Student: The target is a VRR-NUC domain-containing protein, with this sequence: MREKQVEQALVKAVKARGGICPKFVSPGLSGVPDRLVLMPNRKMGFVEVKAPGKKPRALQLYRMKQLTDLGFKCFVLDEVEQIPALIEKIGGGDV

The starting design is an antibody Fv: VH: QVQLVQSGAEVKKPGASVKVSCKASGYNFTDDQMHWVRQAPGQGLEWMGYINDEIGKASYHQNFKDRVTMTRDTSISTAYMELSRLRSDDTAVYYCARDDGDEDDNIEKMIWGQGTTVTVSS VL: DIVMSQSPSSLSASVGDRVTITCKSSQSAWNQQMFKHPVAWYQQKPGKSPKLLIYWAHFRESGVPDRFSGSGSGTDFTLTISSLQPEDFATYYCQQKHGGSTFGQGTKLEIK

Computed backbone of the complex, before any changes:
Amino acid sequence: MREKQVEQALVKAVKARGGICPKFVSPGLSGVPDRLVLMPNRKMGFVEVKAPGKKPRALQLYRMKQLTDLGFKCFVLDEVEQIPALIEKIGGGDV
Amino acid sequence: QVQLVQSGAEVKKPGASVKVSCKASGYNFTDDQMHWVRQAPGQGLEWMGYINDEIGKASYHQNFKDRVTMTRDTSISTAYMELSRLRSDDTAVYYCARDDGDEDDNIEKMIWGQGTTVTVSS
Amino acid sequence: DIVMSQSPSSLSASVGDRVTITCKSSQSAWNQQMFKHPVAWYQQKPGKSPKLLIYWAHFRESGVPDRFSGSGSGTDFTLTISSLQPEDFATYYCQQKHGGSTFGQGTKLEIK
Repeated sequence: MREKQVEQALVKAVKARGGICPKFVSPGLSGVPDRLVLMPNRKMGFVEVKAPGKKPRALQLYRMKQLTDLGFKCFVLDEVEQIPALIEKIGGGDV
Repeated sequence: QVQLVQSGAEVKKPGASVKVSCKASGYNFTDDQMHWVRQAPGQGLEWMGYINDEIGKASYHQNFKDRVTMTRDTSISTAYMELSRLRSDDTAVYYCARDDGDEDDNIEKMIWGQGTTVTVSS
Repeated sequence: DIVMSQSPSSLSASVGDRVTITCKSSQSAWNQQMFKHPVAWYQQKPGKSPKLLIYWAHFRESGVPDRFSGSGSGTDFTLTISSLQPEDFATYYCQQKHGGSTFGQGTKLEIK
């Protein structure tokens, strides 16, 4: 399975649950995650999409840490089977 | 060809410091985290910490936190590990190891330097 | 720190044997952000640097023969060599990368 197939599946699953999944592009800040997952009730997460078995680069790891240190949720997605758990973690666990 | 070439063997006295270098070639140095691992004679591997080569921030194991400094010089693709207040039980082979990001499916993702023997004797 | 308890500490086996080496972590190695167990297995021969075999508990590193496989989840992890070859006699280490990093104590695999 290629990275693009994983990304397309994420977008579809987010839309099916009433969210939007835009690309996150920041020309002035390298290494940011590929996608935002925006769900109802102000739930959100950053998602780095990779081909199966591929690791984030050092800069991407640093950016994810910066974001998580600020309190945002960040995930690395490399398999379609991970998408339900990812969406649950973005929208679940909060009261 | 991806390579990590470390500086030569060192003999030090207790209380001194040692600075081991690790020069990278065959890849973009700033794409990776550089780990430092040591191995005392006849013993297992001991992780010391890593540095993010692009950002220059390090994270240290608690056993070394007050004695180790990890740095890099991106202009010469070289990482450094400095261990201060040496003791005889710091005698070991010190390795750098690259923790590769996803750049090429055909390149081994974790590459180790050849090791630098540091001997601390009174 | 997460402690990795590796067993056995040494093992004698013959060419063609199936070998299993285990590591147990003191707490779960599951990474909730990556949906992976960041557990690795290394081979080290005398006088040489370690060589990565397995990463994320199950993934075989490029160029590593198919006879090497990793398994496990939670706290229990296993390296299996399905049919030993002469070049497989070495010391094997597990490593966890959850938070910081720690290695197991090593398993020395010797020819019988």

How does it sit on the target?

Tutor: The structures and binding outcomes here are all predictions, with no measurements behind them. HC and LC mark the binder's heavy and light chains, and numbering is sequential along each chain.

In CDR-L1, LC Gln33 hydrogen-bonds to a target strand at Cys74 and Val76, LC Met34 lies against target Pro56 and Val76, and LC Phe35 nestles among target Phe75, Gln82, Ala85, Leu86 and Lys89. CDR-L2 covers the target loop around Gly53, whose Lys54 and Lys55 form salt bridges with aspartates of CDR-H3. CDR-H2 rests on the target helix bearing Ala58, Leu59 and Tyr62.

Student: With LC Gln33→Val, is binding to the target tightened or loosened?

Tutor: Greatly loosened, by the look of the prediction. The glutamine touches target Cys74 and hydrogen-bonds to its backbone, while its own main chain pairs with target Val76. The variant has no reliable pose, but valine's short, nonpolar side chain presumably cannot replace the bond to Cys74. The starting design remains the running best.

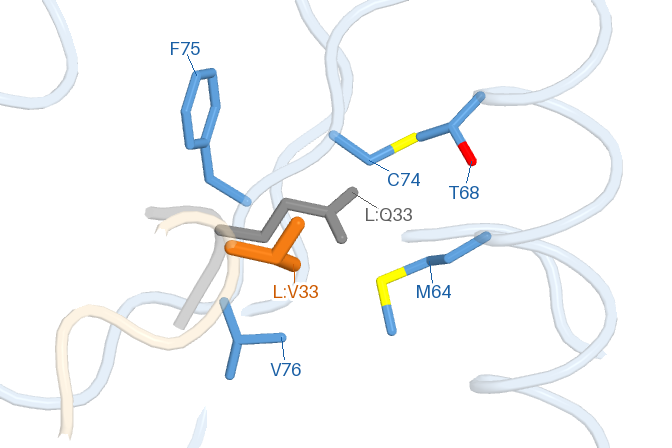
LC Gln33→Val is shown near target Cys74, Phe75 and Val76, with the old side chain gray, the new one orange and target residues blue. In every panel, a dashed line is a polar contact in that particular model; a bond that most other predictions lack is treated as absent in the text.

Student: Assuming the LC Phe35→Leu variant were built, would it beat the running best?

Tutor: Probably not; it is predicted to fall far short. The phenyl ring spans target Phe75 and the helix face from Gln82 to Lys89. Leucine is hydrophobic too, but smaller and not flat, so it may fill that space poorly. No dependable placement emerges to check this.

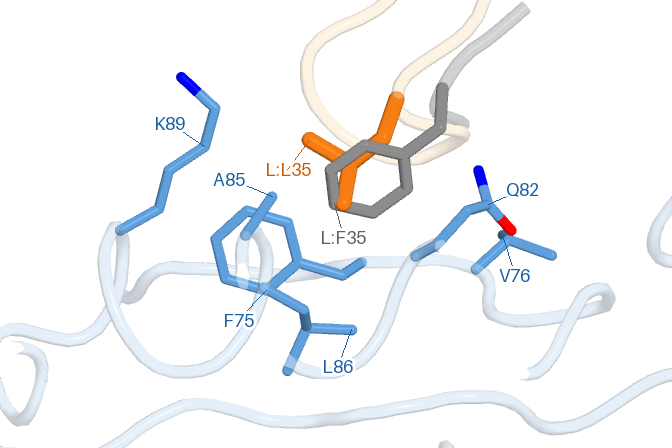
LC Phe35→Leu is shown with target Phe75, Gln82, Ala85, Leu86 and Lys89.

Student: Say what LC Phe35→Met does to the interaction.

Tutor: It loosens the predicted interaction severely and leaves the pose uncertain. Methionine is flexible enough to adapt to many hydrophobic patches, yet it too fails to replace the ring. I infer that shape matters here as well as greasiness.

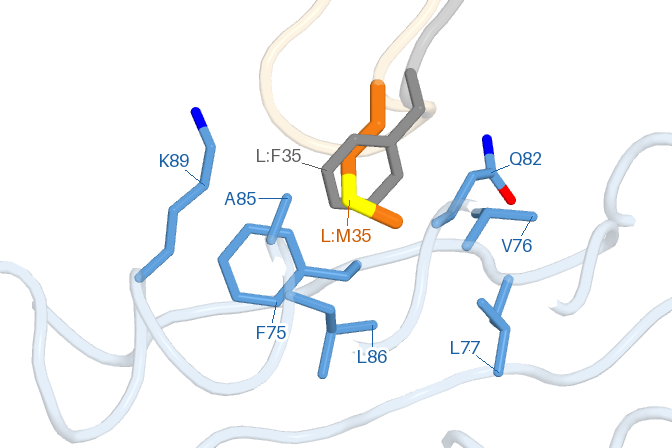
LC Phe35→Met appears among target Phe75, Leu77, Gln82, Ala85 and Leu86.

Student: True or false: compared with the running best, LC Met34→Phe changes binding very little.

Tutor: False; predicted binding improves, and this becomes the running best. Phenylalanine meets the same target residues as methionine, Pro56 and Val76, but a broad, rigid ring may cover them better. Elsewhere, LC Lys36 gains a salt bridge to target Glu79, LC Trp56 a hydrogen bond to the target Gly53 backbone, and HC Lys57 a contact with target Tyr62, while LC Phe35 loses touch with target Lys89.

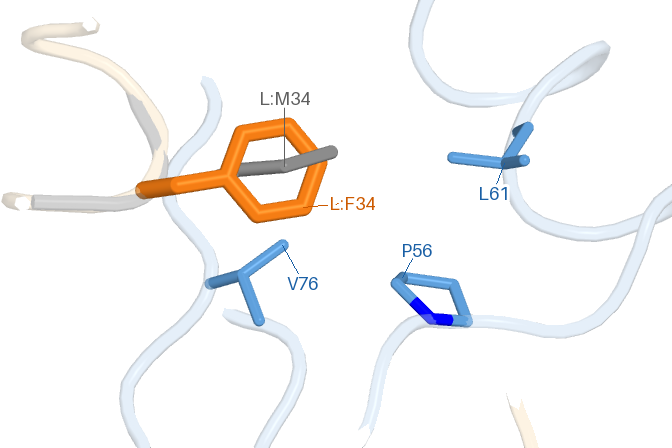
LC Met34→Phe is shown beside target Pro56, Leu61 and Val76.

Student: Is binding better after HC Gly101→Ala, or not?

Tutor: Not better; it is computed to be about the same. This CDR-H3 glycine only grazes target Lys55 and Pro56, whereas alanine leans on target Arg57. There seems to be room for a methyl group but little reward, and the substitution is not kept.

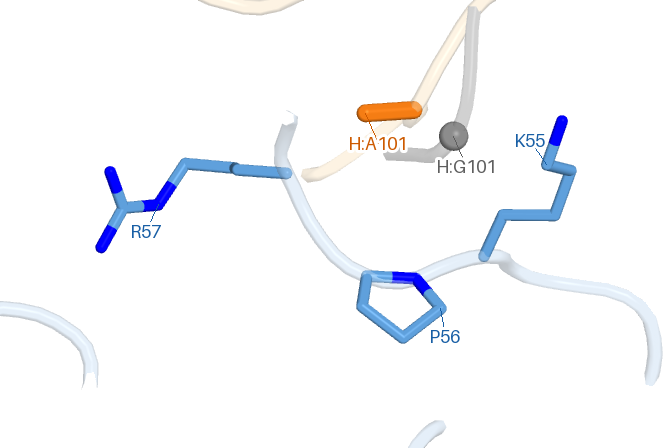
HC Gly101→Ala is shown with target Lys55, Pro56 and Arg57.

Student: Is LC Trp56→Thr deleterious to binding?

Tutor: Yes, it is predicted to be highly deleterious. In CDR-L2, the tryptophan lies against target Gly53 and hydrogen-bonds to its backbone. Glycine leaves the main chain exposed, which suits a wide, flat ring. Threonine probably lacks the reach and surface, though the variant cannot be placed with confidence.

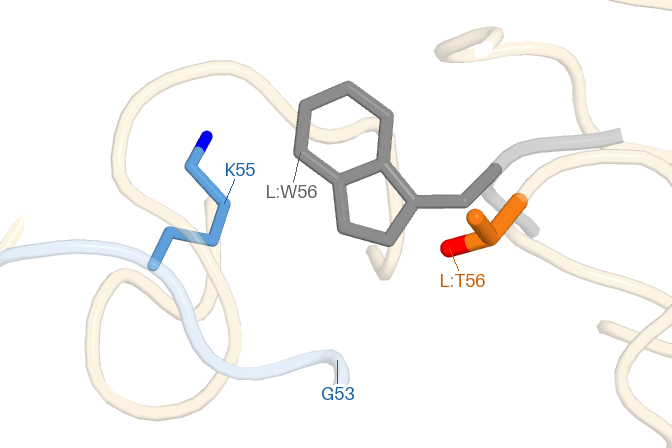
LC Trp56→Thr is overlaid on the earlier pose, near target Gly53 and Lys55.

Student: With LC Phe34→Leu, is binding tightened or loosened?

Tutor: Sharply loosened, going by the prediction, with no trustworthy pose. Against target Pro56 and Val76, phenylalanine has now outdone both methionine and leucine. Aromatic rings often stack well on proline, which may explain the preference. LC Phe34 stays.

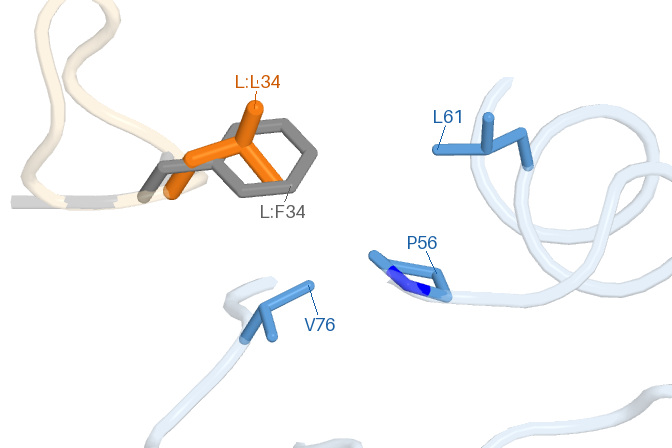
LC Phe34→Leu appears next to target Pro56, Leu61 and Val76.

Student: If the LC Phe59→Tyr variant were built, would it beat the running best?

Tutor: Probably not; they are expected to be even. This CDR-L2 ring keeps its contact with target Gly53, and the new hydroxyl hydrogen-bonds to target Glu79. Such a bond may only repay the cost of displacing water. The running best keeps phenylalanine.

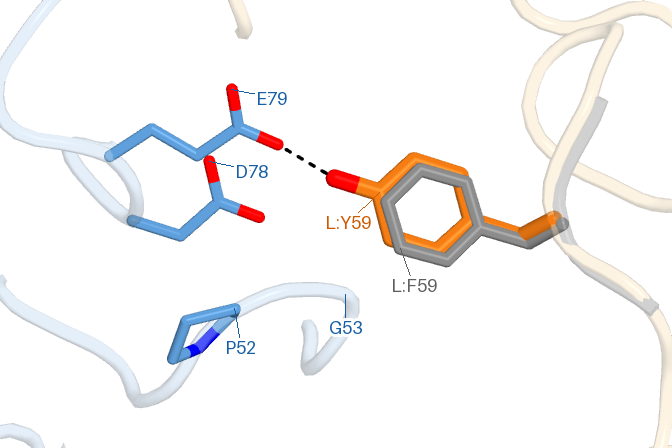
LC Phe59→Tyr is shown with target Pro52, Gly53, Asp78 and Glu79.

Student: Say what HC Ile55→Asp does to the interaction.

Tutor: It loosens the modelled interaction drastically. From CDR-H2, isoleucine presses against Leu59 and Tyr62 on the target helix. The variant's contacts are unresolved, but putting a charge against that largely nonpolar surface is likely to be costly.

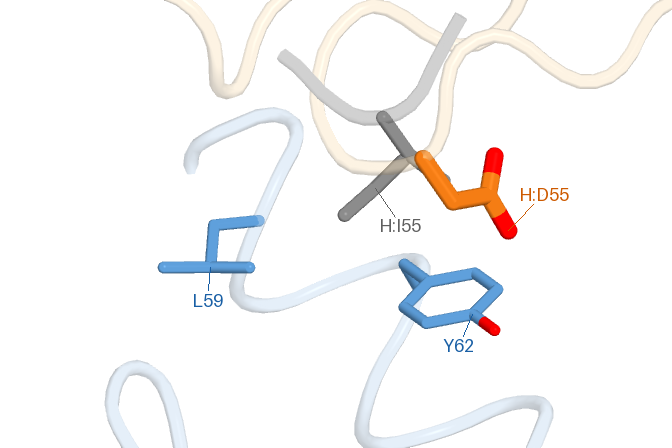
HC Ile55→Asp is overlaid on the earlier pose, beside target Leu59 and Tyr62.

Student: True or false: HC Asn52→Arg changes binding very little.

Tutor: False; predicted binding deteriorates badly. This small CDR-H2 asparagine sits against target Ala58 and hydrogen-bonds to its backbone. Arginine is probably too long for that spot, and it would bring positive charge near target Arg63 and Lys65. Without a credible pose, both reasons remain inferences.

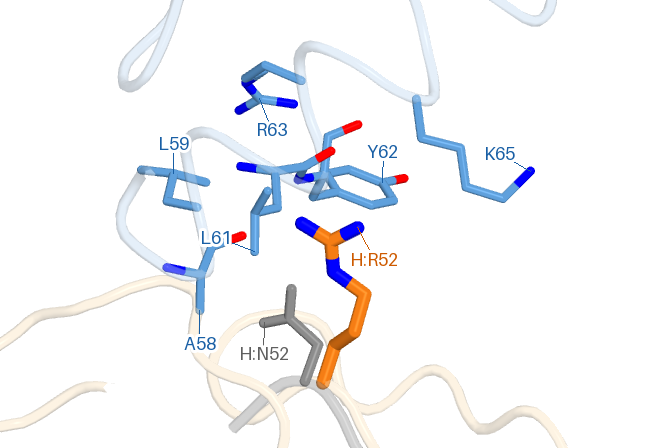
HC Asn52→Arg is overlaid on the earlier pose, with target Ala58, Tyr62, Arg63 and Lys65.

Student: Is binding better after HC Ile55→Val, or not?

Tutor: Not better; essentially unchanged in the prediction. Valine still touches target Tyr62 but no longer reaches Leu59, and HC Lys57 loses its contact with that tyrosine. Set beside the aspartate result, this suggests that nonpolar character matters more here than the extra carbon. Isoleucine is retained.

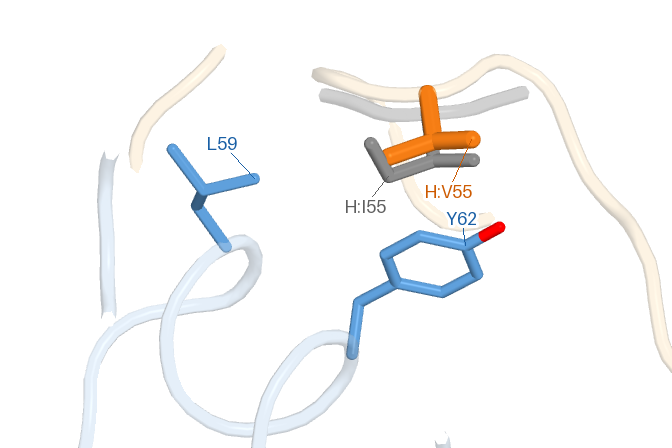
HC Ile55→Val is shown with target Leu59 and Tyr62.

Student: Is HC Asp100→His deleterious to binding?

Tutor: No; it is predicted to be advantageous, and it gives the new running best. The contacts do not explain why. Either residue at this CDR-H3 position merely brushes target Lys55, and the only change elsewhere is that HC Lys57 comes away from target Tyr62. Removing a charge from so acidic a loop might steady its shape, but that is conjecture.

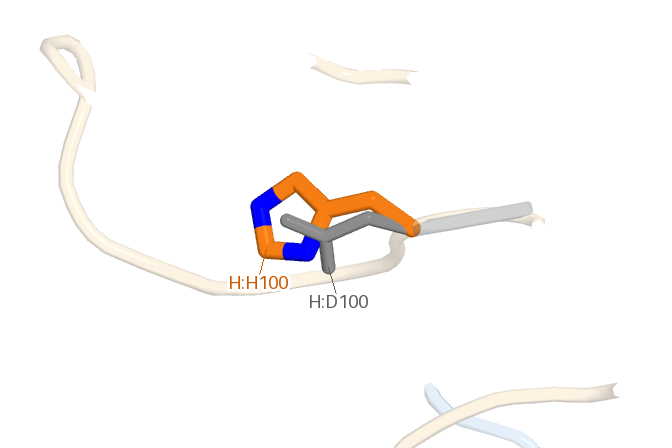
HC Asp100→His is shown with no target residue close enough to be drawn.

Student: With HC Asp32→Tyr, LC Gln32→Asp and LC Phe59→Tyr together, is binding tightened or loosened?

Tutor: Tightened, by the look of the prediction, and all three pass into the running best. LC Asp32 keeps the glutamine's contact with target Lys89 and adds a salt bridge to it. LC Tyr59 still covers target Gly53, and now also touches Pro52 and hydrogen-bonds to Glu79. In CDR-H1, HC Tyr32 hardly meets target Ala58, like the aspartate before it.

Meanwhile, target Lys54 gains a salt bridge with HC Glu108 and is relieved of the nearby positive charge of HC Lys109, although HC Asp31 loses its bridge to target Arg57. Better charge pairing is a plausible reason, but no single substitution can take the credit, and LC Phe59→Tyr was neutral on its own.

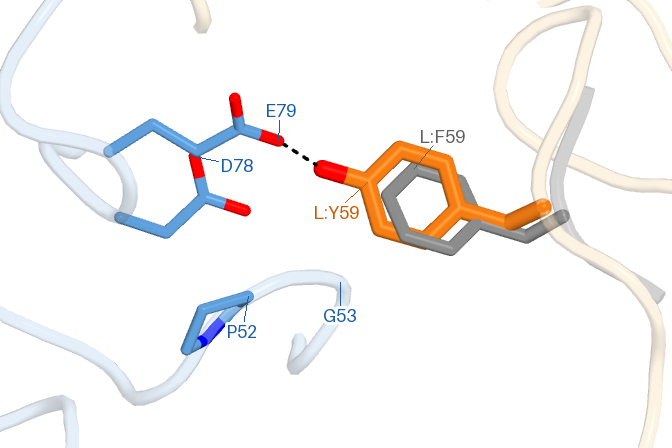
LC Phe59→Tyr appears with target Pro52, Gly53, Asp78 and Glu79.

Student: Would a variant with HC Tyr32→Leu, HC Gln33→Pro and HC Gly101→Tyr beat the running best?

Tutor: Probably not; it is expected to fall far short, and no firm pose emerges. The replaced residues only skim the target: HC Tyr32 at Ala58, HC Gln33 at Ala58 and Leu61, and HC Gly101 at Lys54 and Lys55. Lost contacts therefore explain little. Proline might distort CDR-H1, or tyrosine might crowd a site that tolerated alanine, but the effects cannot be separated.

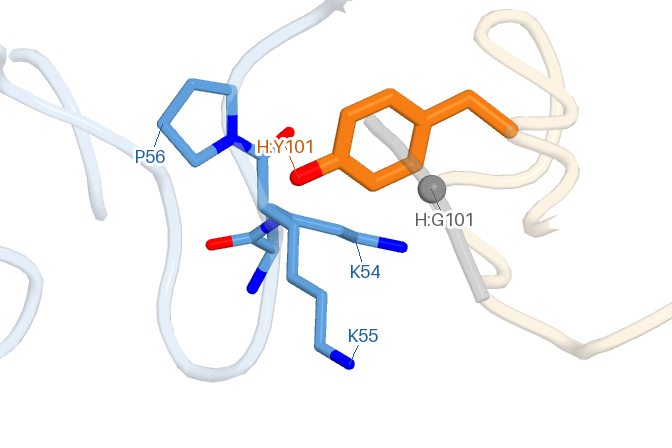
HC Gly101→Tyr is overlaid on the earlier pose, by target Lys54, Lys55 and Pro56.

Student: Say what combining HC Asp99→Ser, LC Phe34→Leu and LC Phe35→Tyr does to the interaction.

Tutor: It loosens the predicted interaction greatly, leaving the binder's position in doubt. Serine cannot keep the salt bridge from HC Asp99 to target Lys55, leucine removes the ring lying on target Pro56 and Val76, and tyrosine brings a hydroxyl to the mostly nonpolar patch around target Phe75 and Leu86. LC Phe34→Leu was already very damaging alone, so this says little about the other two.

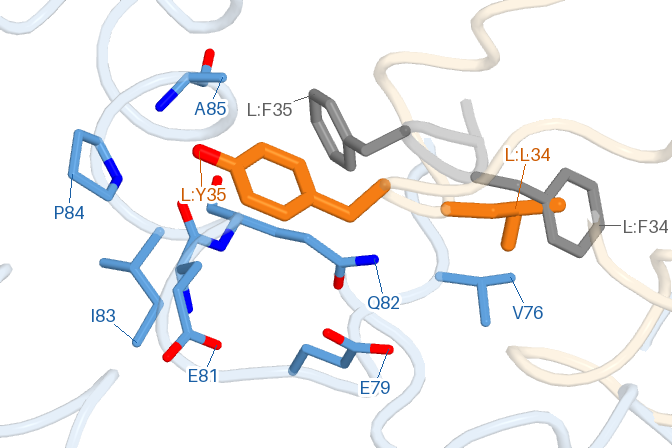
LC Phe35→Tyr and LC Phe34→Leu are overlaid on the earlier pose, with target Val76, Gln82 and Ala85.

Student: True or false: together, HC Ile55→Tyr, HC Glu108→Gln and LC Lys36→His change binding very little.

Tutor: False; computed binding deteriorates steeply. In the running best, HC Glu108 pairs with target Lys54, and LC Lys36 with target Asp78 and Glu79. Glutamine and a mostly uncharged histidine would give up those salt bridges, while tyrosine may be too bulky where HC Ile55 meets target Tyr62. With three substitutions and no settled pose, the blame cannot be assigned.

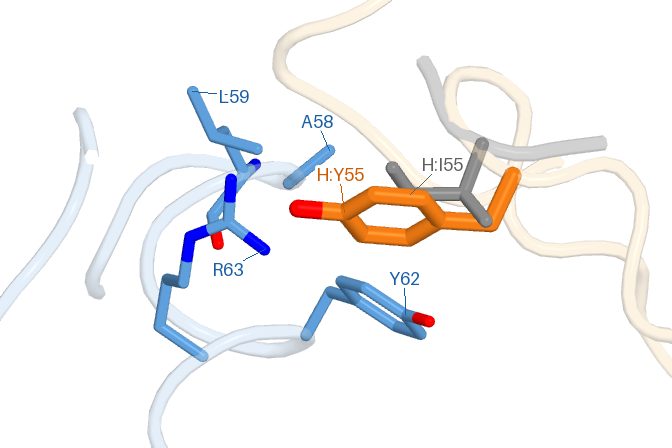
HC Ile55→Tyr is overlaid on the earlier pose, near target Ala58, Leu59, Tyr62 and Arg63.

Student: Is LC Gln33→Val deleterious when made in the current running best?

Tutor: Yes, deleterious in the prediction, though less severely than in the starting design. This time there is a pose to read. Valine preserves the main-chain hydrogen bond with target Val76 and rests against Phe75, but the bond to the Cys74 backbone is gone. The new packing apparently does not make up for it, so glutamine stays.

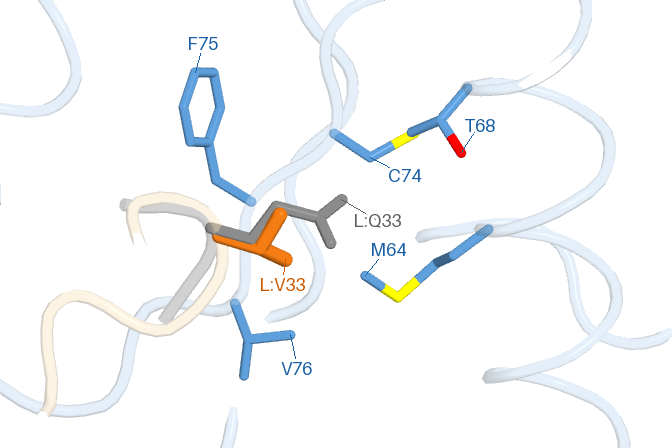
LC Gln33→Val is shown with target Met64, Thr68, Cys74, Phe75 and Val76.

Student: Which design comes out best overall?

Tutor: The one carrying LC Gln32→Asp, LC Met34→Phe, LC Phe59→Tyr, HC Asp32→Tyr and HC Asp100→His. It is predicted to bind far better than the start, with a confidently modelled interface. Its sequence is: VH: QVQLVQSGAEVKKPGASVKVSCKASGYNFTDYQMHWVRQAPGQGLEWMGYINDEIGKASYHQNFKDRVTMTRDTSISTAYMELSRLRSDDTAVYYCARDHGDEDDNIEKMIWGQGTTVTVSS VL: DIVMSQSPSSLSASVGDRVTITCKSSQSAWNDQFFKHPVAWYQQKPGKSPKLLIYWAHYRESGVPDRFSGSGSGTDFTLTISSLQPEDFATYYCQQKHGGSTFGQGTKLEIK

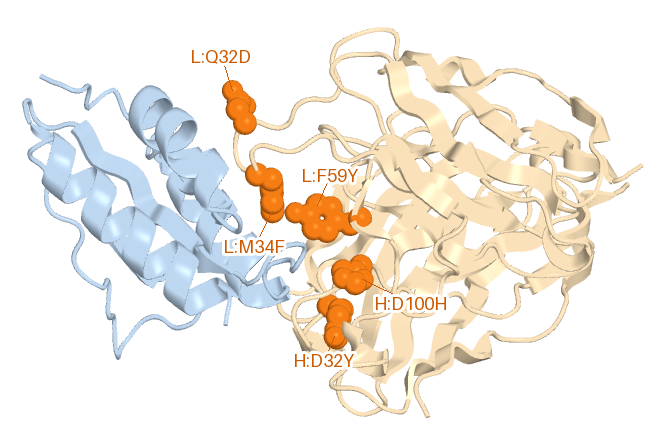
The whole final complex is shown with the target pale blue, the binder pale orange and side chains that differ from the start as orange spheres.

Student: So what does this target want from a binder?

Tutor: The predictions favor a CDR-L1 that combines backbone recognition with aromatic packing: glutamine at LC 33 for the target strand, phenylalanine at LC 34 for target Pro56 and Val76, and another at LC 35 between target Phe75 and the neighboring helix. They also favor tryptophan at LC 56 over target Gly53, a compact hydrogen-bonding residue at HC 52 beside target Ala58, and isoleucine or valine at HC 55 against target Tyr62.

Around these, the favored design matches charges, with acidic residues facing target Lys50, Lys54, Lys55 and Lys89, and LC Lys36 facing target Asp78 and Glu79, though no variant isolates those pairs. More acid is not always preferred, since histidine beats aspartate at HC 100.

The predictions argue against trading the rings at LC 34, 35 and 56 for smaller or aliphatic side chains, putting aspartate on the nonpolar helix face, or replacing side chains that hydrogen-bond to the target's backbone.